# Fitting a Nanobody to an FkbM Family Methyltransferase

The target is an FkbM family methyltransferase from Azospirillaceae, and the sequence used may be one domain of it. The binder is a nanobody that meets it mainly through CDR3, the longest of its three variable loops. The surface it covers is polar and rich in positive charge. Strand residues R90, C91 and H92 run through the middle, with R130 on a neighbouring strand. Loop residues G84, Q85 and H86 lie to one side, and helix residues Q140 and H141 also take part.

Target sequence: MRRRLKKFVERLAGVRILRDVPGGMSLGADLAQWLPKLDVKVVFDVGANTGQSARAFASDFPSATIHSFEPGKAIFDQLVANVGQHPRVRCHQIAFGSAAGEHDFVVHKVLSHLAKAGEAPSGHPVEKVRVALLSEFCRQHAIERIGFLKIDTEGHDLEVLRGADEMLRDGRIDLVQVEAGMNPRNELHVPMERFKSFLEERGYLLFGIYEQKHEWSGEPQLRRADLTFLSPRIWQSPEMRWR

Starting nanobody: QVQLVESGGGSVQAGGSLRLSCAASGNTISNYAMGWFRQAPGKEREGVAALQSGTGNTYYADSVKGRFTVSLDNAKNTVYLQMNSLKPEDTALYYCAASTSYIRSASDLLIFTDYWGQGTQVTVSA

The predicted pose of the binder on its target:
Amino acid sequence: MRRRLKKFVERLAGVRILRDVPGGMSLGADLAQWLPKLDVKVVFDVGANTGQSARAFASDFPSATIHSFEPGKAIFDQLVANVGQHPRVRCHQIAFGSAAGEHDFVVHKVLSHLAKAGEAPSGHPVEKVRVALLSEFCRQHAIERIGFLKIDTEGHDLEVLRGADEMLRDGRIDLVQVEAGMNPRNELHVPMERFKSFLEERGYLLFGIYEQKHEWSGEPQLRRADLTFLSPRIWQSPEMRWR
Amino acid sequence: QVQLVESGGGSVQAGGSLRLSCAASGNTISNYAMGWFRQAPGKEREGVAALQSGTGNTYYADSVKGRFTVSLDNAKNTVYLQMNSLKPEDTALYYCAASTSYIRSASDLLIFTDYWGQGTQVTVSA
Repeated sequence: MRRRLKKFVERLAGVRILRDVPGGMSLGADLAQWLPKLDVKVVFDVGANTGQSARAFASDFPSATIHSFEPGKAIFDQLVANVGQHPRVRCHQIAFGSAAGEHDFVVHKVLSHLAKAGEAPSGHPVEKVRVALLSEFCRQHAIERIGFLKIDTEGHDLEVLRGADEMLRDGRIDLVQVEAGMNPRNELHVPMERFKSFLEERGYLLFGIYEQKHEWSGEPQLRRADLTFLSPRIWQSPEMRWR
Repeated sequence: QVQLVESGGGSVQAGGSLRLSCAASGNTISNYAMGWFRQAPGKEREGVAALQSGTGNTYYADSVKGRFTVSLDNAKNTVYLQMNSLKPEDTALYYCAASTSYIRSASDLLIFTDYWGQGTQVTVSA
């Protein structure tokens, strides 16, 4: 297609025309390109909400069992209604963190979260939820390896990783995706630097940055992105790569 | 955090009945799948009966279906197992179990048990 005609068609239709998916646009496309022999058998979907990600993971990883975790009672019931009958999806009403026990959970739709230390009362409902260490959950249920760990807990993601430390140090989690804060003035998310430092200390390396979102209210600075990391088992292994 | 205490075990002749109770403390059982598994000497653990609190659905192992009934009393925070028409093969140590997982069978409860008690012995003589 001539460049002028392509740009004309794009302007008329309000779209861009691409021959291939660019790197950093789709995790699935990037995994297929760089790691075509990676076979994901277990997915942990931490902060599953109502199950849209779980359904996508079941499609994207056809050999995988998807474990979806959502601690809030009402949200969990919706998760079960949406995906609980899927033969490869298992739903669990539990949160992960660095300290096991019963913790306060603020119920605020998509902003629902575990209450932070010193957090001012929000006026939203609070319920007690079970929190476990991810490594202990896996040991208790004989889950020896996780192929893909997705964490989206509205600012609690680093605590989830701390609860998984044993498995991370052992290289038993192949891929880790976190929702990282990109703006230090927005305290809803953990800063990307903390995830990078934590995971690199354990031998993990950044694979890609996805789902870049700008600040609310149309401000131009970046608010958050999804960072995907590779375990040493994956990036050190030529047999996993292209060829 | 949840503590489970079984009671009601004992000895009975074949054809008899027993009712096991499981008192929960530390949290309400309305947020859990609840039920029972058992282990006979020299045998593997077997999921016996389970109840999904949210839906009220019940599940039974084929070996006990029609003879055992699992039920829940939210006011007493207690799960029951009514065992009728007992057979010598039902002789086992019975454990109350609780799970935060959504279950779809009695074996799911065994696989995803988060809390269990010390067990109560049931002995059925010929």

Residues are numbered sequentially along each chain. Structures and outcomes alike are computed: each effect is a structure prediction model's judgement of the interface, and no experiment has confirmed any of them.

In the starting model, the binder's Y102 reached V80, G84, Q85 and C91 on the target, and its R104 hydrogen-bonded to the backbone of G84 and H86. D108 paired with R90, D114 with R130, and F112 sat against H67, H92 and H141. Each trial below changed three binder residues at once and was compared with the best design so far, called the reference.

## Trial 1: I29F, D108E and F112W

With I29F in CDR1 and D108E and F112W in CDR3, predicted affinity rose, and the variant became the reference. F112 had touched H67, H92 and H141; W112 kept all three and added F137 and I143. The wider aromatic surface of tryptophan probably suited this patch. E108 kept its negative charge but made only a weak contact with R90, where D108 had formed a salt bridge. F29 touched nothing on the target, as I29 had not. The binder's Y32, itself unchanged, now met F76 and D77. The three mutations were not separated.

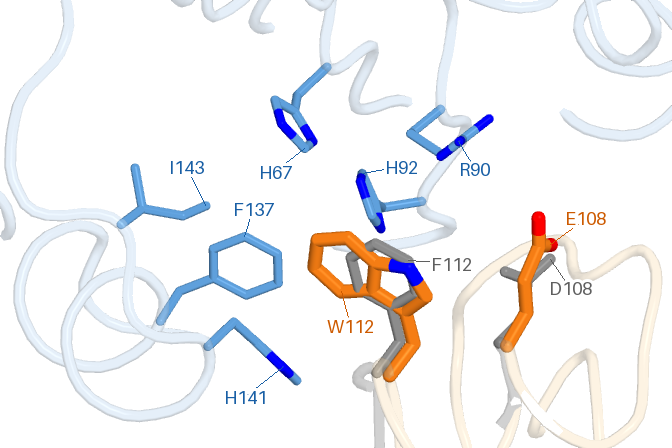
F112W and D108E beside target residues H67, R90, H92, F137, H141 and I143, with the old side chains in gray, the new in orange and the target in blue. Throughout, dashed lines are the polar contacts of just the one model drawn; the text counts only contacts that most of the models share.

## Trial 2: T28N, T100S and R104Y

T28N in CDR1, with T100S and R104Y in CDR3, scored far below the reference, which stayed in place. R104 had hydrogen-bonded to the backbone of both G84 and H86; Y104 kept only the bond to G84. S100 retained its hydrogen bond to R130 and its backbone pairing with Q93, while its side chain shifted from Q93 to I94. N28 stayed at the fringe near E102, as T28 had. Y32 lost its contacts with F76 and D77. The loss may stem partly from replacing a long, charged side chain at 104, though the trial cannot prove it.

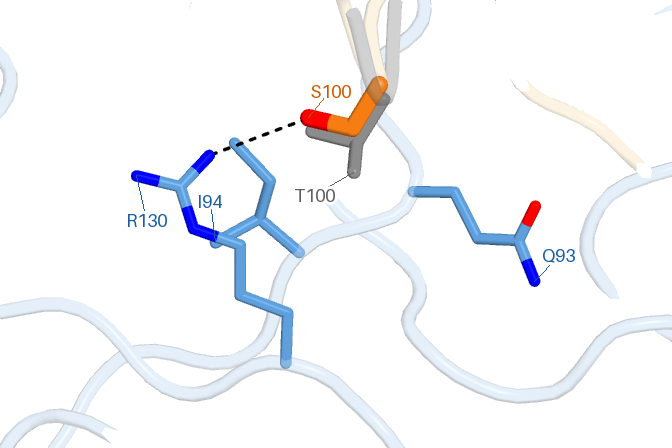
T100S beside target residues Q93, I94 and R130.

## Trial 3: S30T, Y102F and D114Y

Combining S30T in CDR1 with Y102F and D114Y in CDR3 made the modelled interface deteriorate, and the reference was kept. F102 still lay against V80 and G84, but without tyrosine's hydroxyl it had no hydrogen bond to Q85. Y114 touched R130 and Q140, yet the salt bridge that D114 had made with R130 was gone, as was its hydrogen bond to H141. T30 lost a marginal contact with Q93. Lost polar and charged bonds are a plausible cause, shared between 102 and 114.

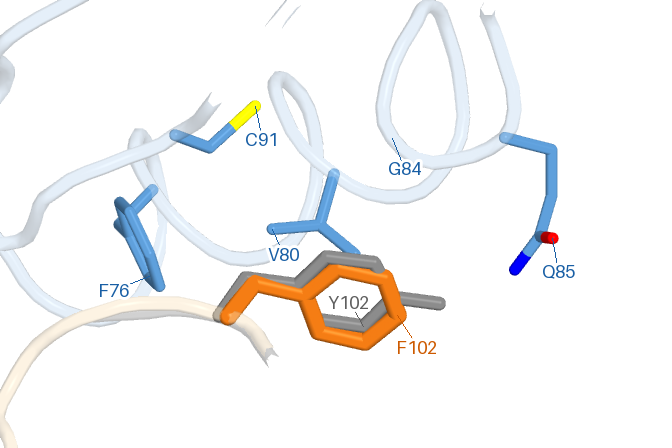
Y102F beside target residues F76, V80, G84, Q85 and C91.

## Trial 4: E108I, T113Q and Y115Q

This variant, with E108I, T113Q and Y115Q all in CDR3, was much less likely to bind, by the model, and was not carried forward. In the reference, E108 sat near R90, the backbone of T113 hydrogen-bonded to Q140, and Y115 both hydrogen-bonded to R130 and lay against it. The model could not place the variant reliably, so its new contacts cannot be read. Isoleucine does remove a negative charge beside a positive one, which may have contributed.

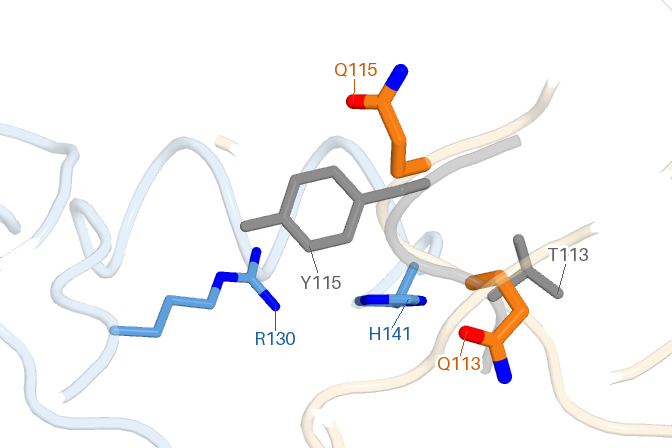
T113Q and Y115Q beside target residues R130 and H141, with the variant laid onto the earlier design's pose.

## Trial 5: T28S, F29I and R104G

T28S and F29I in CDR1, together with R104G in CDR3, brought a large predicted loss, so the reference did not change. R104 had held the backbone of G84 and H86 through its side chain, and glycine has no side chain with which to replace those bonds. That is the likeliest contributor, since neither T28 nor F29 had made a firm contact in the reference. The variant had no dependable predicted placement, however, so the contacts cannot settle the matter.

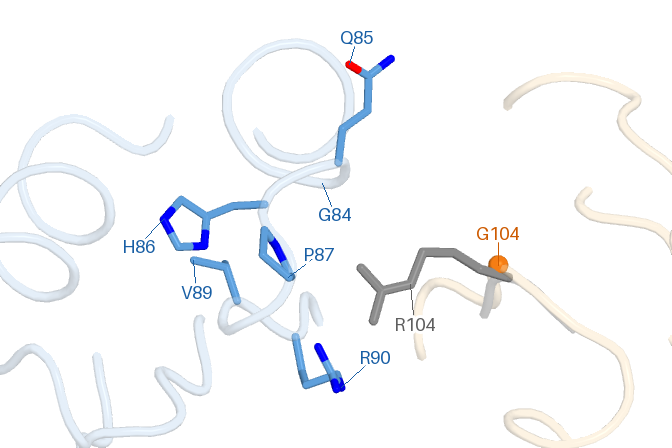
R104G beside target residues G84, Q85, H86, P87, V89 and R90.

## Trial 6: T100A, R104N and D114V

Three CDR3 mutations, T100A, R104N and D114V, left predicted affinity far lower, and the reference stood. A100 kept the backbone pairing with Q93 but lost the hydrogen bond to R130. N104 reached the backbone of G84 but no longer that of H86. V114 still touched R130, without the salt bridge or the bonds to Q140 and H141. Y32 also came away from F76 and D77. Each mutation shortened or removed a polar group, which probably hurt on so polar a surface, but the shares cannot be divided.

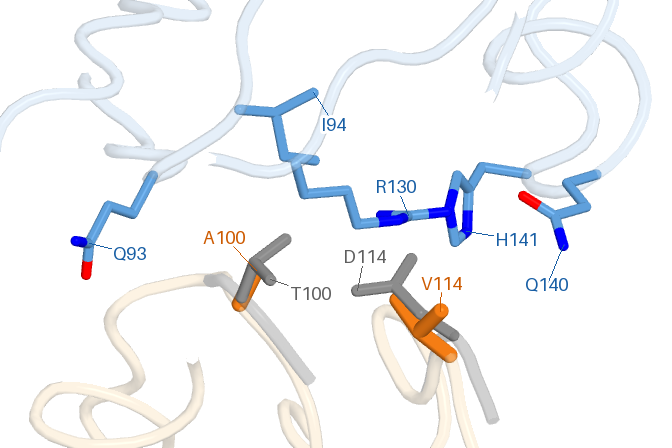
T100A and D114V beside target residues Q93, I94, R130, Q140 and H141.

## Trial 7: A33G, Q52Y and W112F

A33G in CDR1, Q52Y in CDR2 and W112F in CDR3 put the design well below the reference, which was retained. F112 still met H67, H92 and H141 and now touched R90, but it lost F137 and I143. This fits the idea that the smaller ring covers less of the patch. Y52 gained only a slight contact with F76, and G33 touched nothing, as A33 had not. Elsewhere, N31 gained a hydrogen bond to D77, while Y32 lost its contacts with F76 and D77, and Y115 its bond to R130.

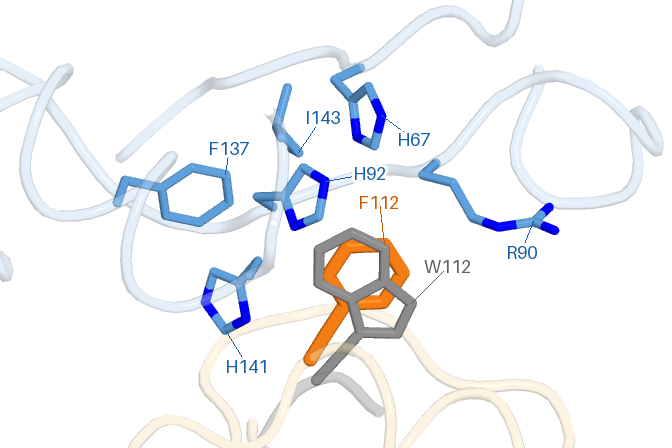
W112F beside target residues H67, R90, H92, F137, H141 and I143.

## Trial 8: N31I, T55S and T100S

With N31I in CDR1, T55S in CDR2 and T100S in CDR3, the modelled interface improved, and this variant became the new reference. S100 kept the hydrogen bond to R130 and the backbone pairing with Q93, and its side chain settled against I94 instead of Q93. Neither I31 nor S55 touched the target, like the residues they replaced. Nearby, F29 now lay against K128 and S30 against R130, while the backbone bond from T113 to Q140 disappeared. The contacts do not show which mutation mattered. T100S had also been part of the failed Trial 2, so its value may depend on its company.

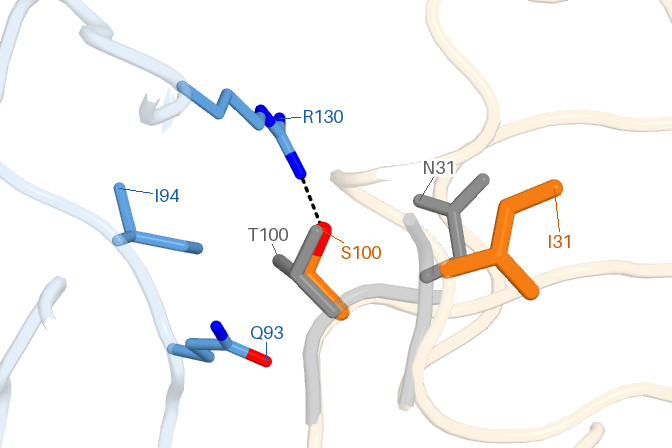
T100S and N31I beside target residues Q93, I94 and R130.

## Trial 9: Q52L, S53T and G54S

Three CDR2 mutations, Q52L, S53T and G54S, gave a predicted gain, and the variant was carried forward as the reference. Only position 54 showed a new contact: G54 had made none, whereas S54 hydrogen-bonded to D77. A small hydroxyl close to an acidic residue is a reasonable explanation. L52 and T53 made no lasting contact, so any help from them is not visible in the model.

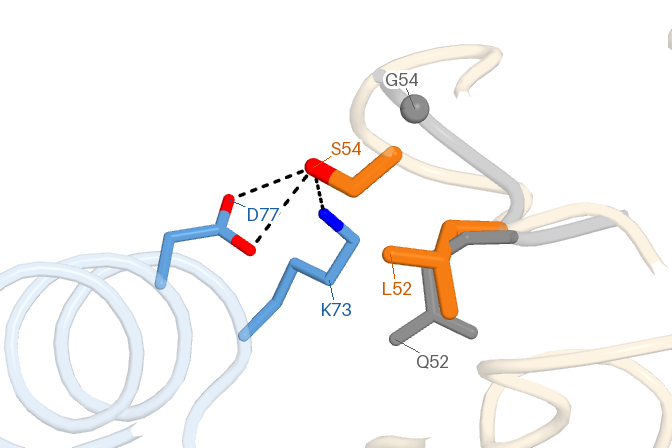
G54S and Q52L beside target residues K73 and D77.

## Trial 10: S54G, S100T and W112F

S54G in CDR2, with S100T and W112F in CDR3, undid three mutations already accepted, and the design scored far below the reference, which was kept. G54 lost the hydrogen bond to D77. T100 held its backbone pairing with Q93 but not the contacts with I94 and R130. F112 met H67, H92 and R90 but lost F137 and H141. The smaller aromatic ring probably explains part of the result, alongside the missing polar contacts.

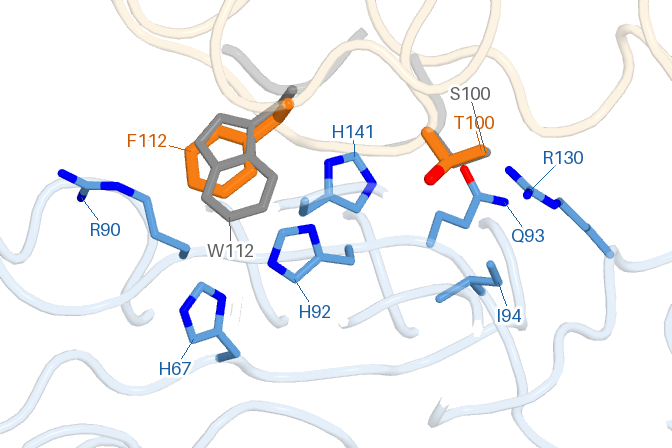
W112F and S100T beside target residues H67, R90, H92, Q93, I94, R130 and H141.

## Trial 11: F29I, S100T and R104G

F29I in CDR1, with S100T and R104G in CDR3, caused a severe predicted loss, and the reference remained. By this stage F29 lay against E102, K128, V129 and R130, so isoleucine gave up an aromatic ring that was in use. R104 again had its bonds to the backbone of G84 and H86, which glycine's missing side chain could not make. The model offered no trustworthy placement for the variant, so the share of each mutation stays open.

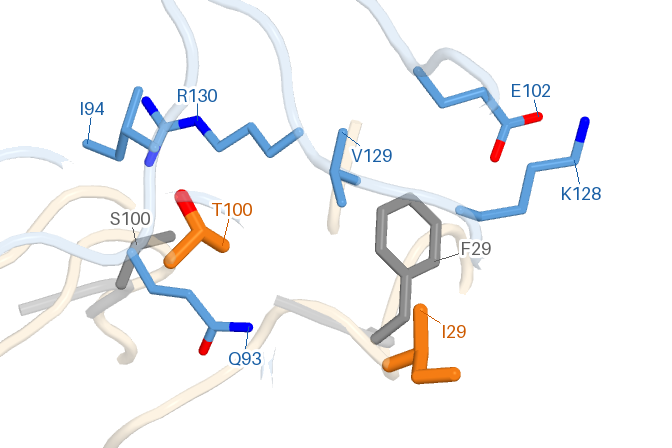
S100T and F29I beside target residues Q93, I94, E102, K128, V129 and R130, with the variant laid onto the earlier design's pose.

## Trial 12: S100I, Y102Q and E108Y

With S100I, Y102Q and E108Y, all in CDR3, predicted affinity fell steeply, and the reference was unchanged. Three kinds of contact were at stake: the hydrogen bond from S100 to R130, the contacts of Y102 with V80, G84 and Q85, and the salt bridge that E108 now made with R90. Neither isoleucine nor tyrosine carries the charge or small hydroxyl it replaced, which may explain some of the fall. No reliable pose emerged to show what took their place.

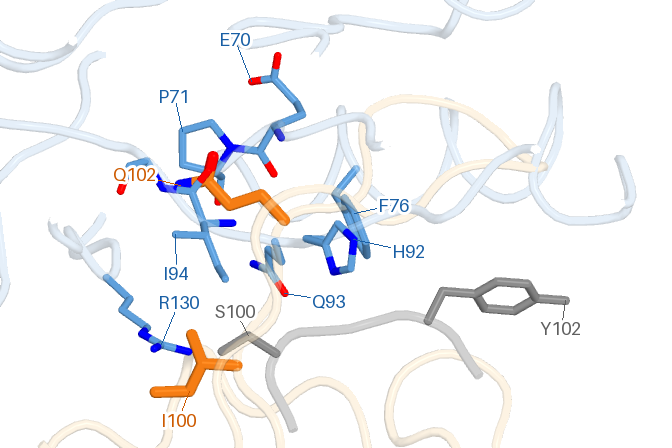
Y102Q and S100I beside target residues including F76, H92, Q93, I94 and R130, with the variant laid onto the earlier design's pose.

## Trial 13: S30D, S54T and Y102F

S30D in CDR1, S54T in CDR2 and Y102F in CDR3 made binding much less likely, by the model, so the reference held. D30 did gain a salt bridge with R130. Against that, T54 made only faint contact with K73 and D77 in place of the hydrogen bond from S54, and F102 again lacked the bond to Q85. The loss of two polar bonds may have outweighed the new charge pair, though the contacts alone do not account for so large a drop.

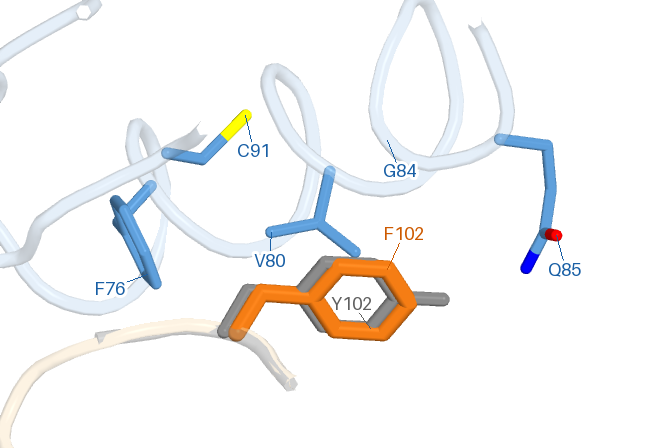
Y102F beside target residues F76, V80, G84, Q85 and C91.

## Trial 14: N27M, S54G and R104L

N27M in CDR1, S54G in CDR2 and R104L in CDR3 produced a large predicted loss, and the reference was not replaced. L104 lay against Q85 but lost both hydrogen bonds to the backbone of G84 and H86, as expected of a side chain with no polar group. G54 gave up the bond to D77, and M27 lost a marginal contact with E102. S100 also lost its bond to R130, while the backbone of I111 gained one to H141.

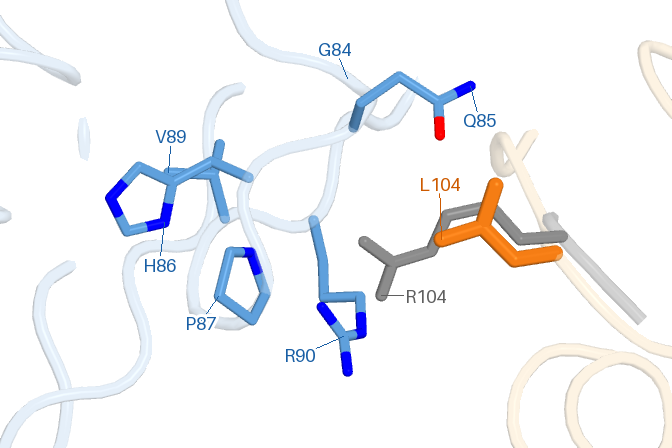
R104L beside target residues G84, Q85, H86, P87, V89 and R90.

## The best design

The best design was the one from Trial 9, predicted to be far better than the start. It carries I29F, N31I, Q52L, S53T, G54S, T55S, T100S, D108E and F112W.

Final nanobody: QVQLVESGGGSVQAGGSLRLSCAASGNTFSIYAMGWFRQAPGKEREGVAALLTSSGNTYYADSVKGRFTVSLDNAKNTVYLQMNSLKPEDTALYYCAASSSYIRSASELLIWTDYWGQGTQVTVSA

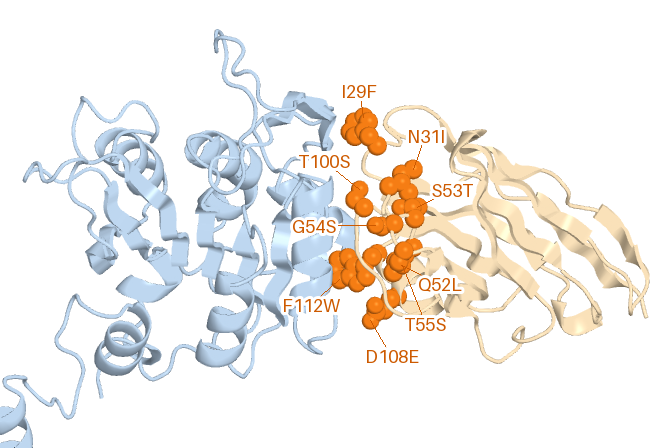
The whole final complex, with the target in pale blue, the binder in pale orange and the side chains that differ from the start as orange spheres.

## What this target wants from a binder

Every trial combined mutations, so these lessons are what the predictions favor, not proven single effects.

CDR3 carries most of the interface. Position 104 favors arginine, whose side chain reaches the backbone of G84 and H86; tyrosine, asparagine, glycine and leucine all appeared in much weaker variants. Position 112 favors a large aromatic, with tryptophan preferred to phenylalanine against H67, H92 and F137. Position 102 favors tyrosine, which combines an aromatic face with a hydrogen bond to Q85.

Charge should answer charge. An acid at 108 suits R90, and aspartate at 114 suits R130. Uncharged replacements at either site appeared only in losing variants. Tyrosine at 115 also looks worth keeping beside R130.

Small polar side chains suit two other places: serine at 100, near R130 and I94, and serine at 54, near D77. Serine at 100 also appeared in one losing variant, so it is no guarantee. In CDR1, phenylalanine at 29 and an undisturbed Y32 seem useful.

What to avoid is trading these polar or charged groups for greasy or shortened ones. Nor should a new salt bridge be trusted by itself: S30D gained one, and its variant was still predicted to be far worse.